A binder for this site on the bulb-type lectin domain of Arabidopsis thaliana EP1-like glycoprotein 4 faced a mixed chemical problem: strand edges needing backbone hydrogen bonds, aromatic rings needing cover from water, and charged side chains bordering both.

Target sequence: QFRVVNEGGYTDYSPIEYNPDVRGFVPFSDNFRLCFYNTTQNAYTLALRIGNRAQESTLRWVWEANRGSPVKENATLTFGEDGNLVLAEADGRVVWQTNTANKGVVGIKILENGNMVIYDSNGKFVWQSFD

Starting minibinder, 74 residues: MTTKERIREAVEEYFEEYGGENEAFMLSLLYNAEESDDEEELESMLRFVEAILNGEEITIPAGTDFVLRWPKPQ

This is the structural model for those sequences.
């Protein structure tokens, strides 16, 4: 399974209105990064950021998995062999998921328009962030 | 070359060509690769870095086997 742990001391650029701690920077494309960021201490959101360092003034959070249900240090994002995408706390409590287990999923990617998709072997979207 | 050495070489080439845009991710991946004894995990990491380096569409297949952790600052 593929897993990202919400831990560490590296931070990255964010929209400039405040100085969050930004972690777990999976670079799905040139312009989109999936990461954790906090709004208050130890309260993280899994989110999709548009933009890069060269475009610092245009950085935006364009999608959030767990709005209103923040996770703590050592939460995990896991993409399993069964095709489910799961955000869980360190103790295993599920906070958010796509519910895509056993639906013929072969992968996850982010399209150039920013749509994050979970797709089957025919390329059909089983789940998408634009819904 | 070992898979770990190939991963390191690919990350170094990435930094030479693209600079620091994905620095945190690449450093995390090197850290995780150094700690791994799982050849399937290492091959998955290598495929991922090579796709980034070569400008290929980035996908994560179901059944990909590796974990990303971030080193704590000292």

Every binding outcome, like every structure, came from prediction rather than measurement.

In the starting model, binder residues 64–68 paired with the target's N-terminal strand, while binder Ile60 and Ala62 lay against nearby hydrophobic residues. Binder Phe25 covered target Phe25 and Pro27, and the binder's 20–22 loop met target Arg33 and Arg53. Each candidate was built from and compared with the template, the best design so far.

## Candidate 1

With P61I and K72N, the modelled interface deteriorated sharply. Binder Pro61 had only grazed target Phe79, Val106 and Gly107, and binder Lys72 target Glu7. No reliable pose emerged, and such light contacts did not explain the loss.

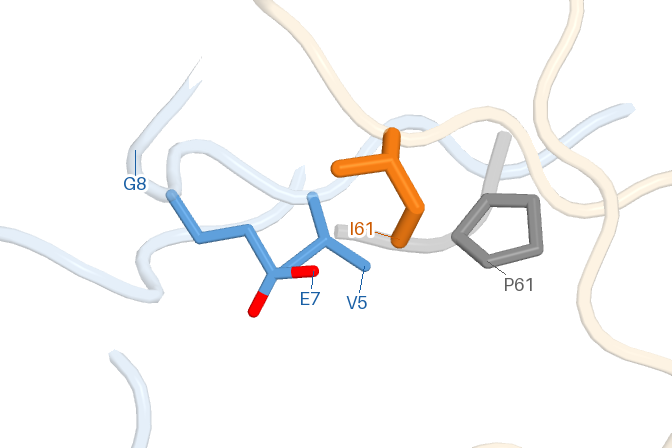
P61I, with the old binder overlaid on the new pose, showing the old side chain in gray, the new in orange, and target Val5, Glu7 and Gly8 in blue. The close-ups each come from a single predicted structure, whose polar contacts are dashed; some don't hold up in repeat predictions, and the text doesn't count them.

## Candidate 2

A62I and W70L caused a large deterioration of the modelled interface. Binder Ala62 had fitted against target Phe79 and Val106, and binder Trp70 against target Val4, Gly24 and Phe25. Branched isoleucine may have crowded the alanine's site, but the new pose was too uncertain to tell.

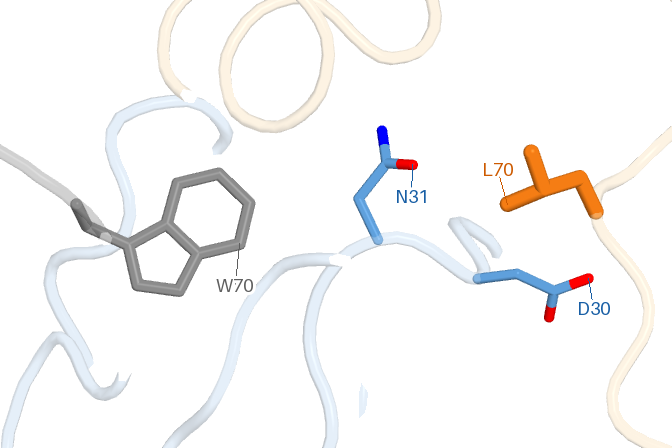
W70L, old binder overlaid on the new pose, with target Asp30 and Asn31.

## Candidate 3

F25W, K72Q and P73Y left the modelled interface essentially unchanged. Binder Trp25 covered target Phe25 and Pro27 as phenylalanine had, suggesting that either ring suited this patch. The binder's tail added contacts with target Gly8 and Gly9, but its Glu21 lost a salt bridge to target Arg33.

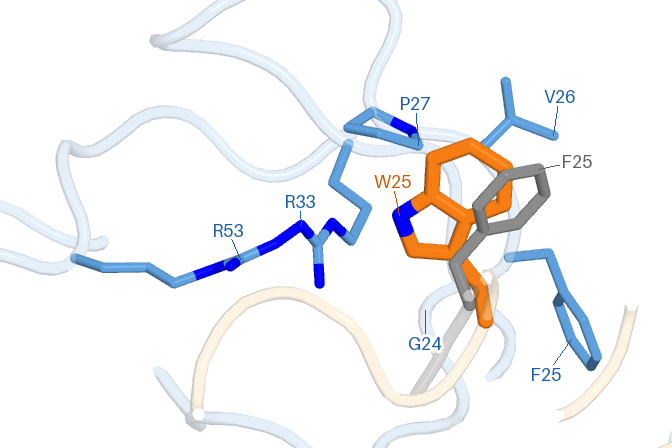
F25W with target Phe25, Val26, Pro27 and Arg33.

## Candidate 4

After V67S alone, the modelled interface held steady. Serine gave up most of valine's packing against target Arg3, while binder Ala62 gained a backbone hydrogen bond to target Glu81, possibly compensating.

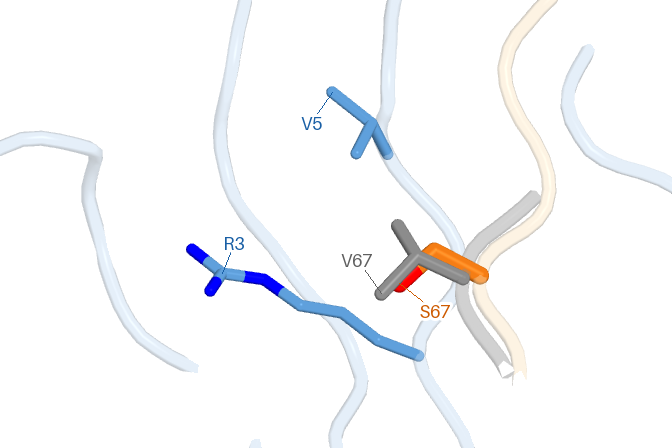
V67S beside target Arg3 and Val5.

## Candidate 5

I58W, D65T and P71N together made the modelled interface deteriorate. Binder Trp58 extended isoleucine's contact with target Phe28 to Val26 and Pro27, and binder Asn71 added a backbone hydrogen bond to target Tyr10. Binder position 65 stayed peripheral. Losing binder Glu21's salt bridge to target Arg33 could not alone explain the decline, since candidate 3 tolerated that.

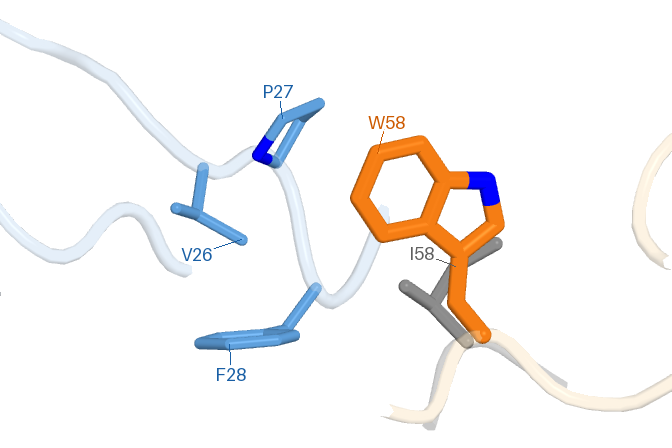
I58W with target Val26, Pro27 and Phe28.

## Candidate 6

When I52L accompanied V67S, the modelled interface improved. Binder Leu52 rested against target Pro27, which isoleucine had scarcely reached, while binder Ser67 again loosened contact with target Arg3. Because V67S alone was neutral, leucine's different branching probably supplied the gain. Both substitutions entered the template.

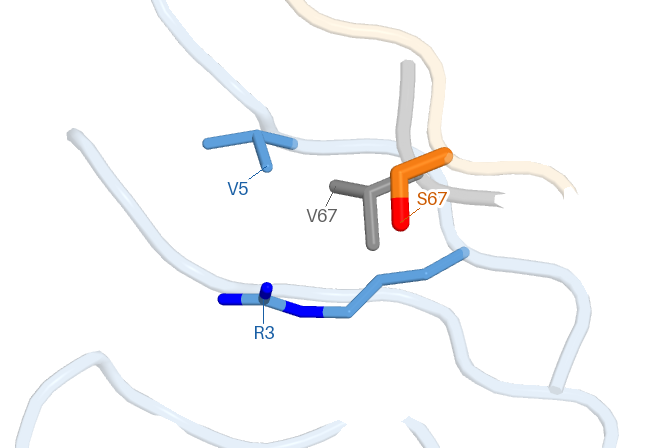
V67S near target Arg3 and Val5.

## Candidate 7

G20E with P73M made no appreciable difference to the modelled interface. Binder Met73 settled against target Gly9 and Tyr10, where proline had made little contact. Binder Glu20, however, lacked glycine's backbone hydrogen bond to target Arg53 and formed no salt bridge in its place.

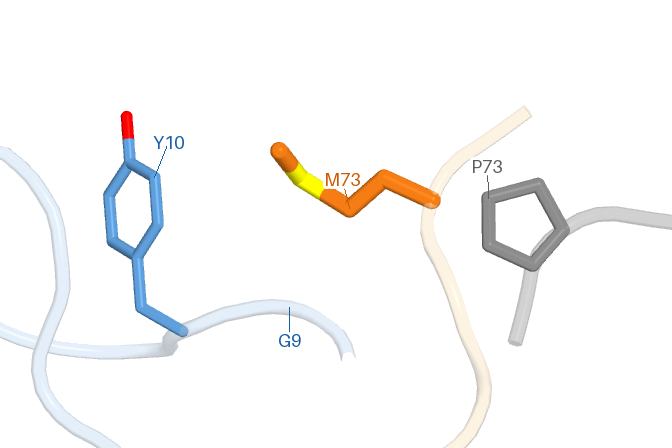
P73M, old binder overlaid on the new pose, with target Gly9 and Tyr10.

## Candidate 8

Under G20D and L68N, the modelled interface deteriorated. Binder Asp20 added a salt bridge to target Arg53, but binder Asn68 lost leucine's backbone pairing with target Val5, and neighbouring binder Arg69 lost its salt bridge to target Glu7. A polar side chain may have unsettled the paired strand.

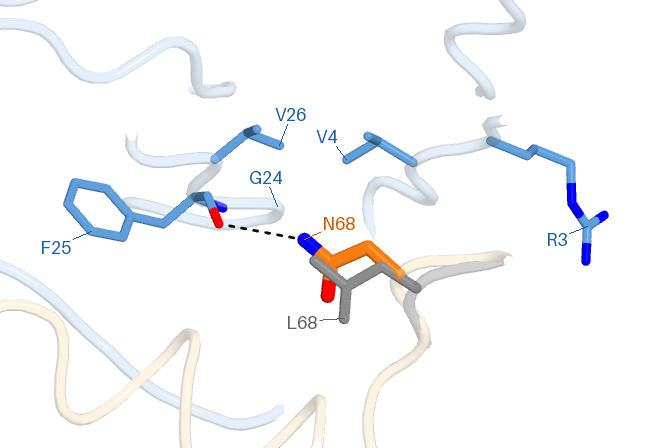
L68N with target Arg3, Val4 and Phe25.

## Candidate 9

The combination of N22D, A24S and W70L led the modelled interface to deteriorate. Binder Asp22 turned a hydrogen bond with target Arg33 into a salt bridge, and binder Ser24 made only glancing contacts. Binder Leu70 lay against target Val4, Phe25 and Phe36, while binder Arg69 slipped off target Val5. These mixed changes offered no clear cause.

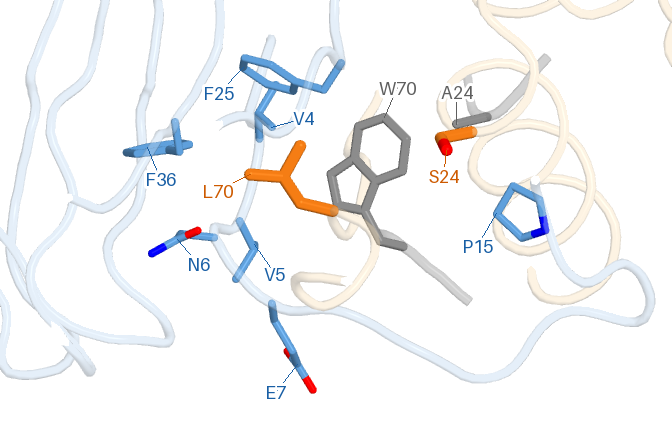
W70L and A24S with target Val4, Val5, Pro15, Phe25 and Phe36.

## Candidate 10

G20D, L27Y and D65P improved the modelled interface slightly, and all were carried forward. Binder Asp20 kept the backbone hydrogen bond to target Arg53 and added a salt bridge. Binder Tyr27 reached target Tyr10, where leucine had made no stable contact, while binder Pro65 remained marginal. Charge pairing and aromatic packing were plausible contributors, though neither was isolated.

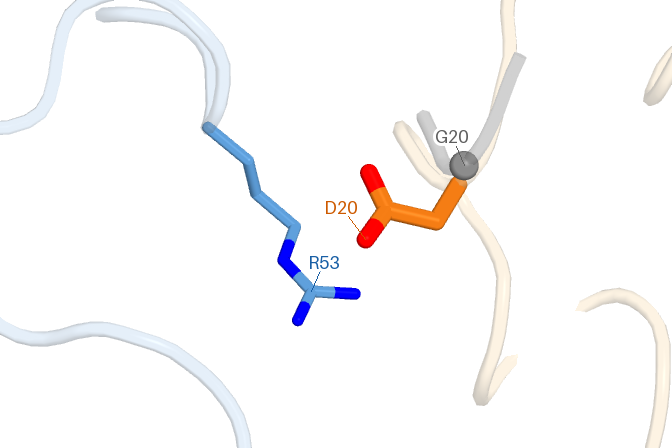
G20D beside target Arg53.

## Candidate 11

With A24H and F48M, the modelled interface deteriorated greatly. Binder Ala24 had sat against target Tyr10, and binder Phe48 had brushed target Val26 and Pro27. Histidine may have been too bulky, but no dependable pose was available to support this.

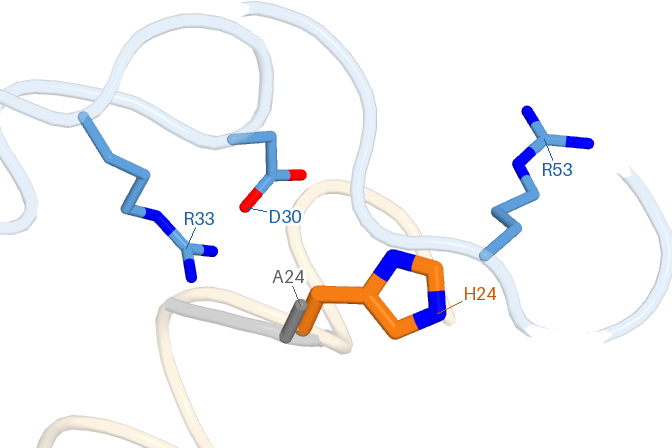
A24H, old binder overlaid on the new pose, with target Asp30, Arg33 and Arg53.

## Candidate 12

P61K left the modelled interface about level with the template. Lysine, like proline, only skimmed target Phe79, Val106 and Gly107, suggesting that the proline ring was dispensable.

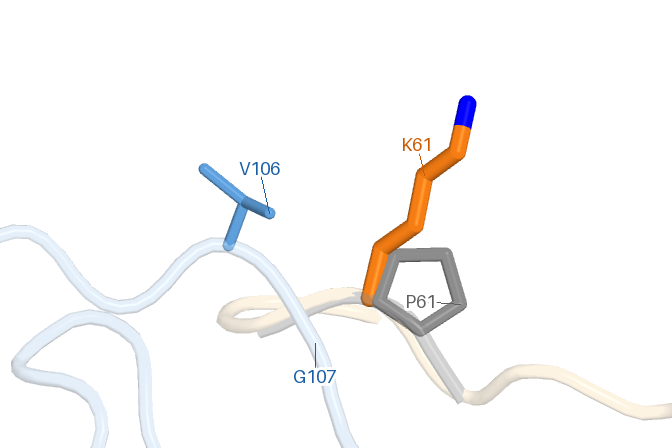
P61K with target Val106 and Gly107.

## Candidate 13

S67L brought a slight improvement in the modelled interface and joined the template. Leucine packed against target Arg3, which serine had hardly touched, probably using the arginine's aliphatic stem. Since valine had earlier been no better than serine, leucine's longer reach may have mattered.

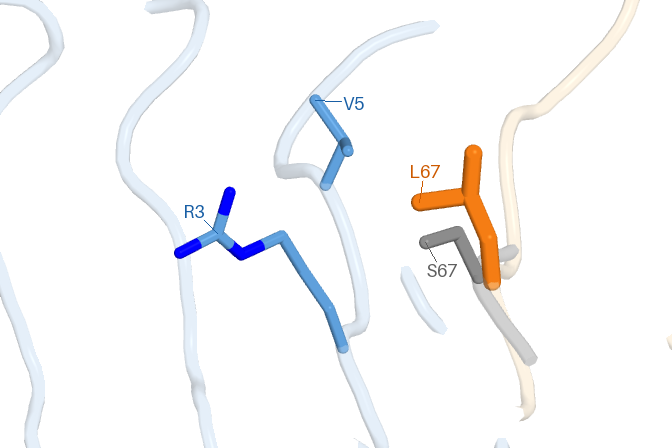
S67L beside target Arg3 and Val5.

## Candidate 14

Following A24S and L29I, the modelled interface was much the same. Serine loosened alanine's contact with target Tyr10, apparently at little cost. Binder position 29 made no lasting target contact with either side chain.

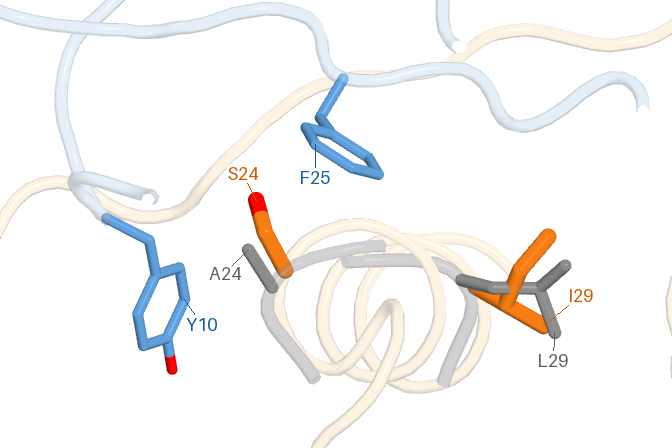
A24S and L29I with target Tyr10 and Phe25.

## Candidate 15

F25M and G63N produced a steep deterioration in the modelled interface. Binder Met25 retained target Pro27 but lost Val26, and binder Asp20 and Glu21 lost their salt bridges. Removing the ring may have loosened this region. Alternatively, binder position 63, though barely in contact, may have needed glycine's backbone freedom.

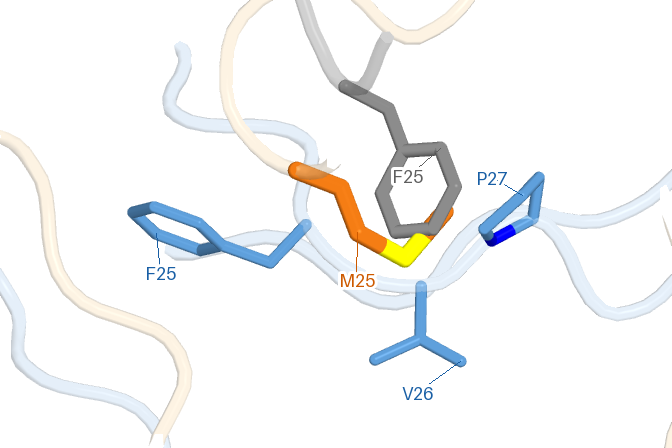
F25M with target Phe25, Val26 and Pro27.

## Candidate 16

On its own, W70L had no clear effect on the modelled interface. Leucine kept the backbone hydrogen bond to target Glu7 and exchanged packing against target Val4, Gly24 and Phe25 for Gly8 and Arg23. The large indole ring therefore appeared replaceable.

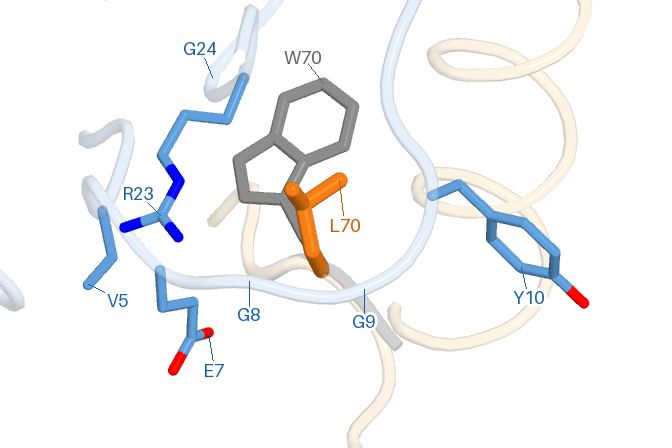
W70L with target Glu7, Gly8, Arg23 and Gly24.

## Candidate 17

With D20T, E23I and L68V, the modelled interface neither improved nor deteriorated. Binder Thr20 gave up the salt bridge to target Arg53 but, along with binder Ile23, gained contact with target Ile16. Binder Val68 preserved backbone pairing with target Arg3 and Val5, consistent with a nonpolar residue suiting this strand position.

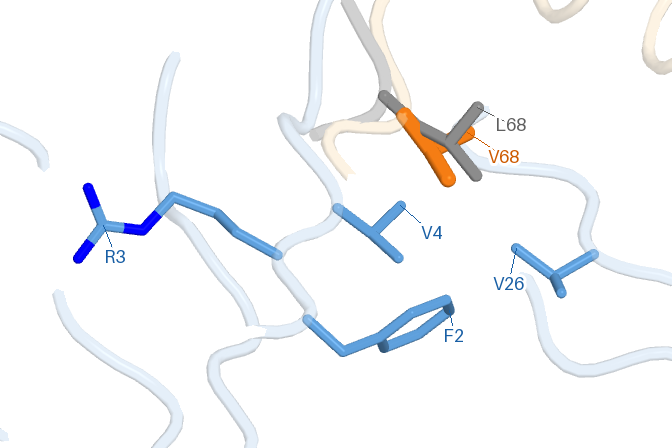
L68V with target Phe2, Arg3, Val4 and Val26.

## Candidate 18

Pairing A24G with W70L improved the modelled interface slightly, and both were kept. Binder Gly24 largely withdrew from target Tyr10, while binder Leu70 packed against target Gly9 and Tyr10 and formed a backbone hydrogen bond with that glycine. As W70L alone was neutral, removing alanine's methyl group may have permitted this arrangement.

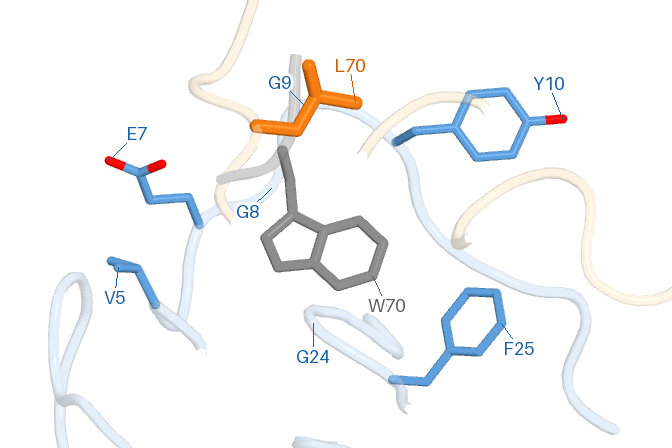
W70L with target Glu7, Gly8, Gly9 and Tyr10.

## Candidate 19

When A62Y, L67E and P71K were introduced together, the modelled interface deteriorated severely. Binder Ala62 had nestled against target Phe79, Val105 and Val106, binder Leu67 against target Arg3, and binder Pro71 against target Glu7. Tyrosine may have been too large for the alanine's site, like isoleucine in candidate 2, but no trustworthy pose was obtained and no single substitution could be blamed.

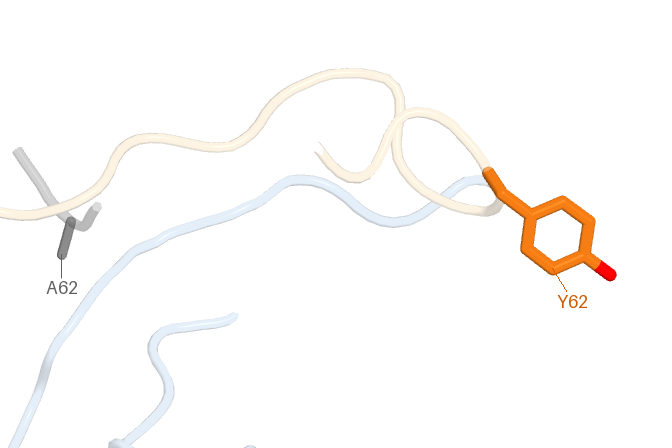
A62Y, old binder overlaid on the new pose, with no target residue near enough to be drawn.

## The resulting design

Candidate 18 was the best overall, with a modelled interface greatly improved over the start. It carried G20D, A24G, L27Y, I52L, D65P, V67L and W70L.

Final sequence: MTTKERIREAVEEYFEEYGDENEGFMYSLLYNAEESDDEEELESMLRFVEALLNGEEITIPAGTPFLLRLPKPQ

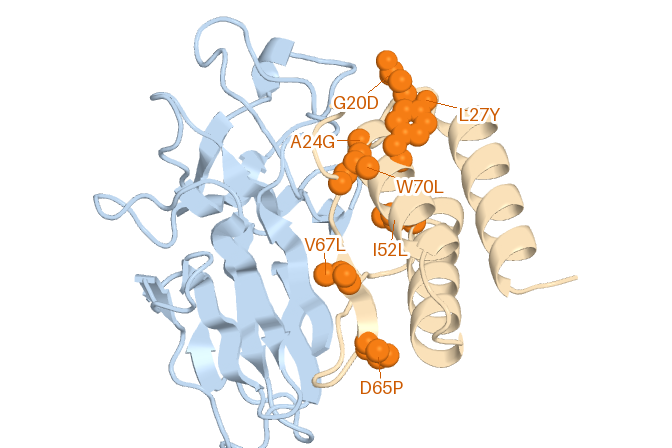
The final complex, with the target pale blue, the binder pale orange and side chains differing from the start as orange spheres.

The predictions favored a binder whose residues 64–68 paired with the target's N-terminal strand, with leucine at binder position 67 and leucine or valine at 68. Binder Ile60, never varied, and Ala62 covered the hydrophobic surface around target Phe79. Target Pro27 was best served by an aromatic residue at binder position 25 and leucine at 52. Acidic binder residues at 20 and 21 complemented target Arg53 and Arg33, although either salt bridge could be traded for other contacts. Near target Tyr10, the favored combination was binder Tyr27, Gly24 and Leu70.

The predictions argued against bulky residues at binder positions 24 and 62, asparagine at 68, and methionine at 25 together with asparagine at 63. Each caution came from combined substitutions and so remained tentative.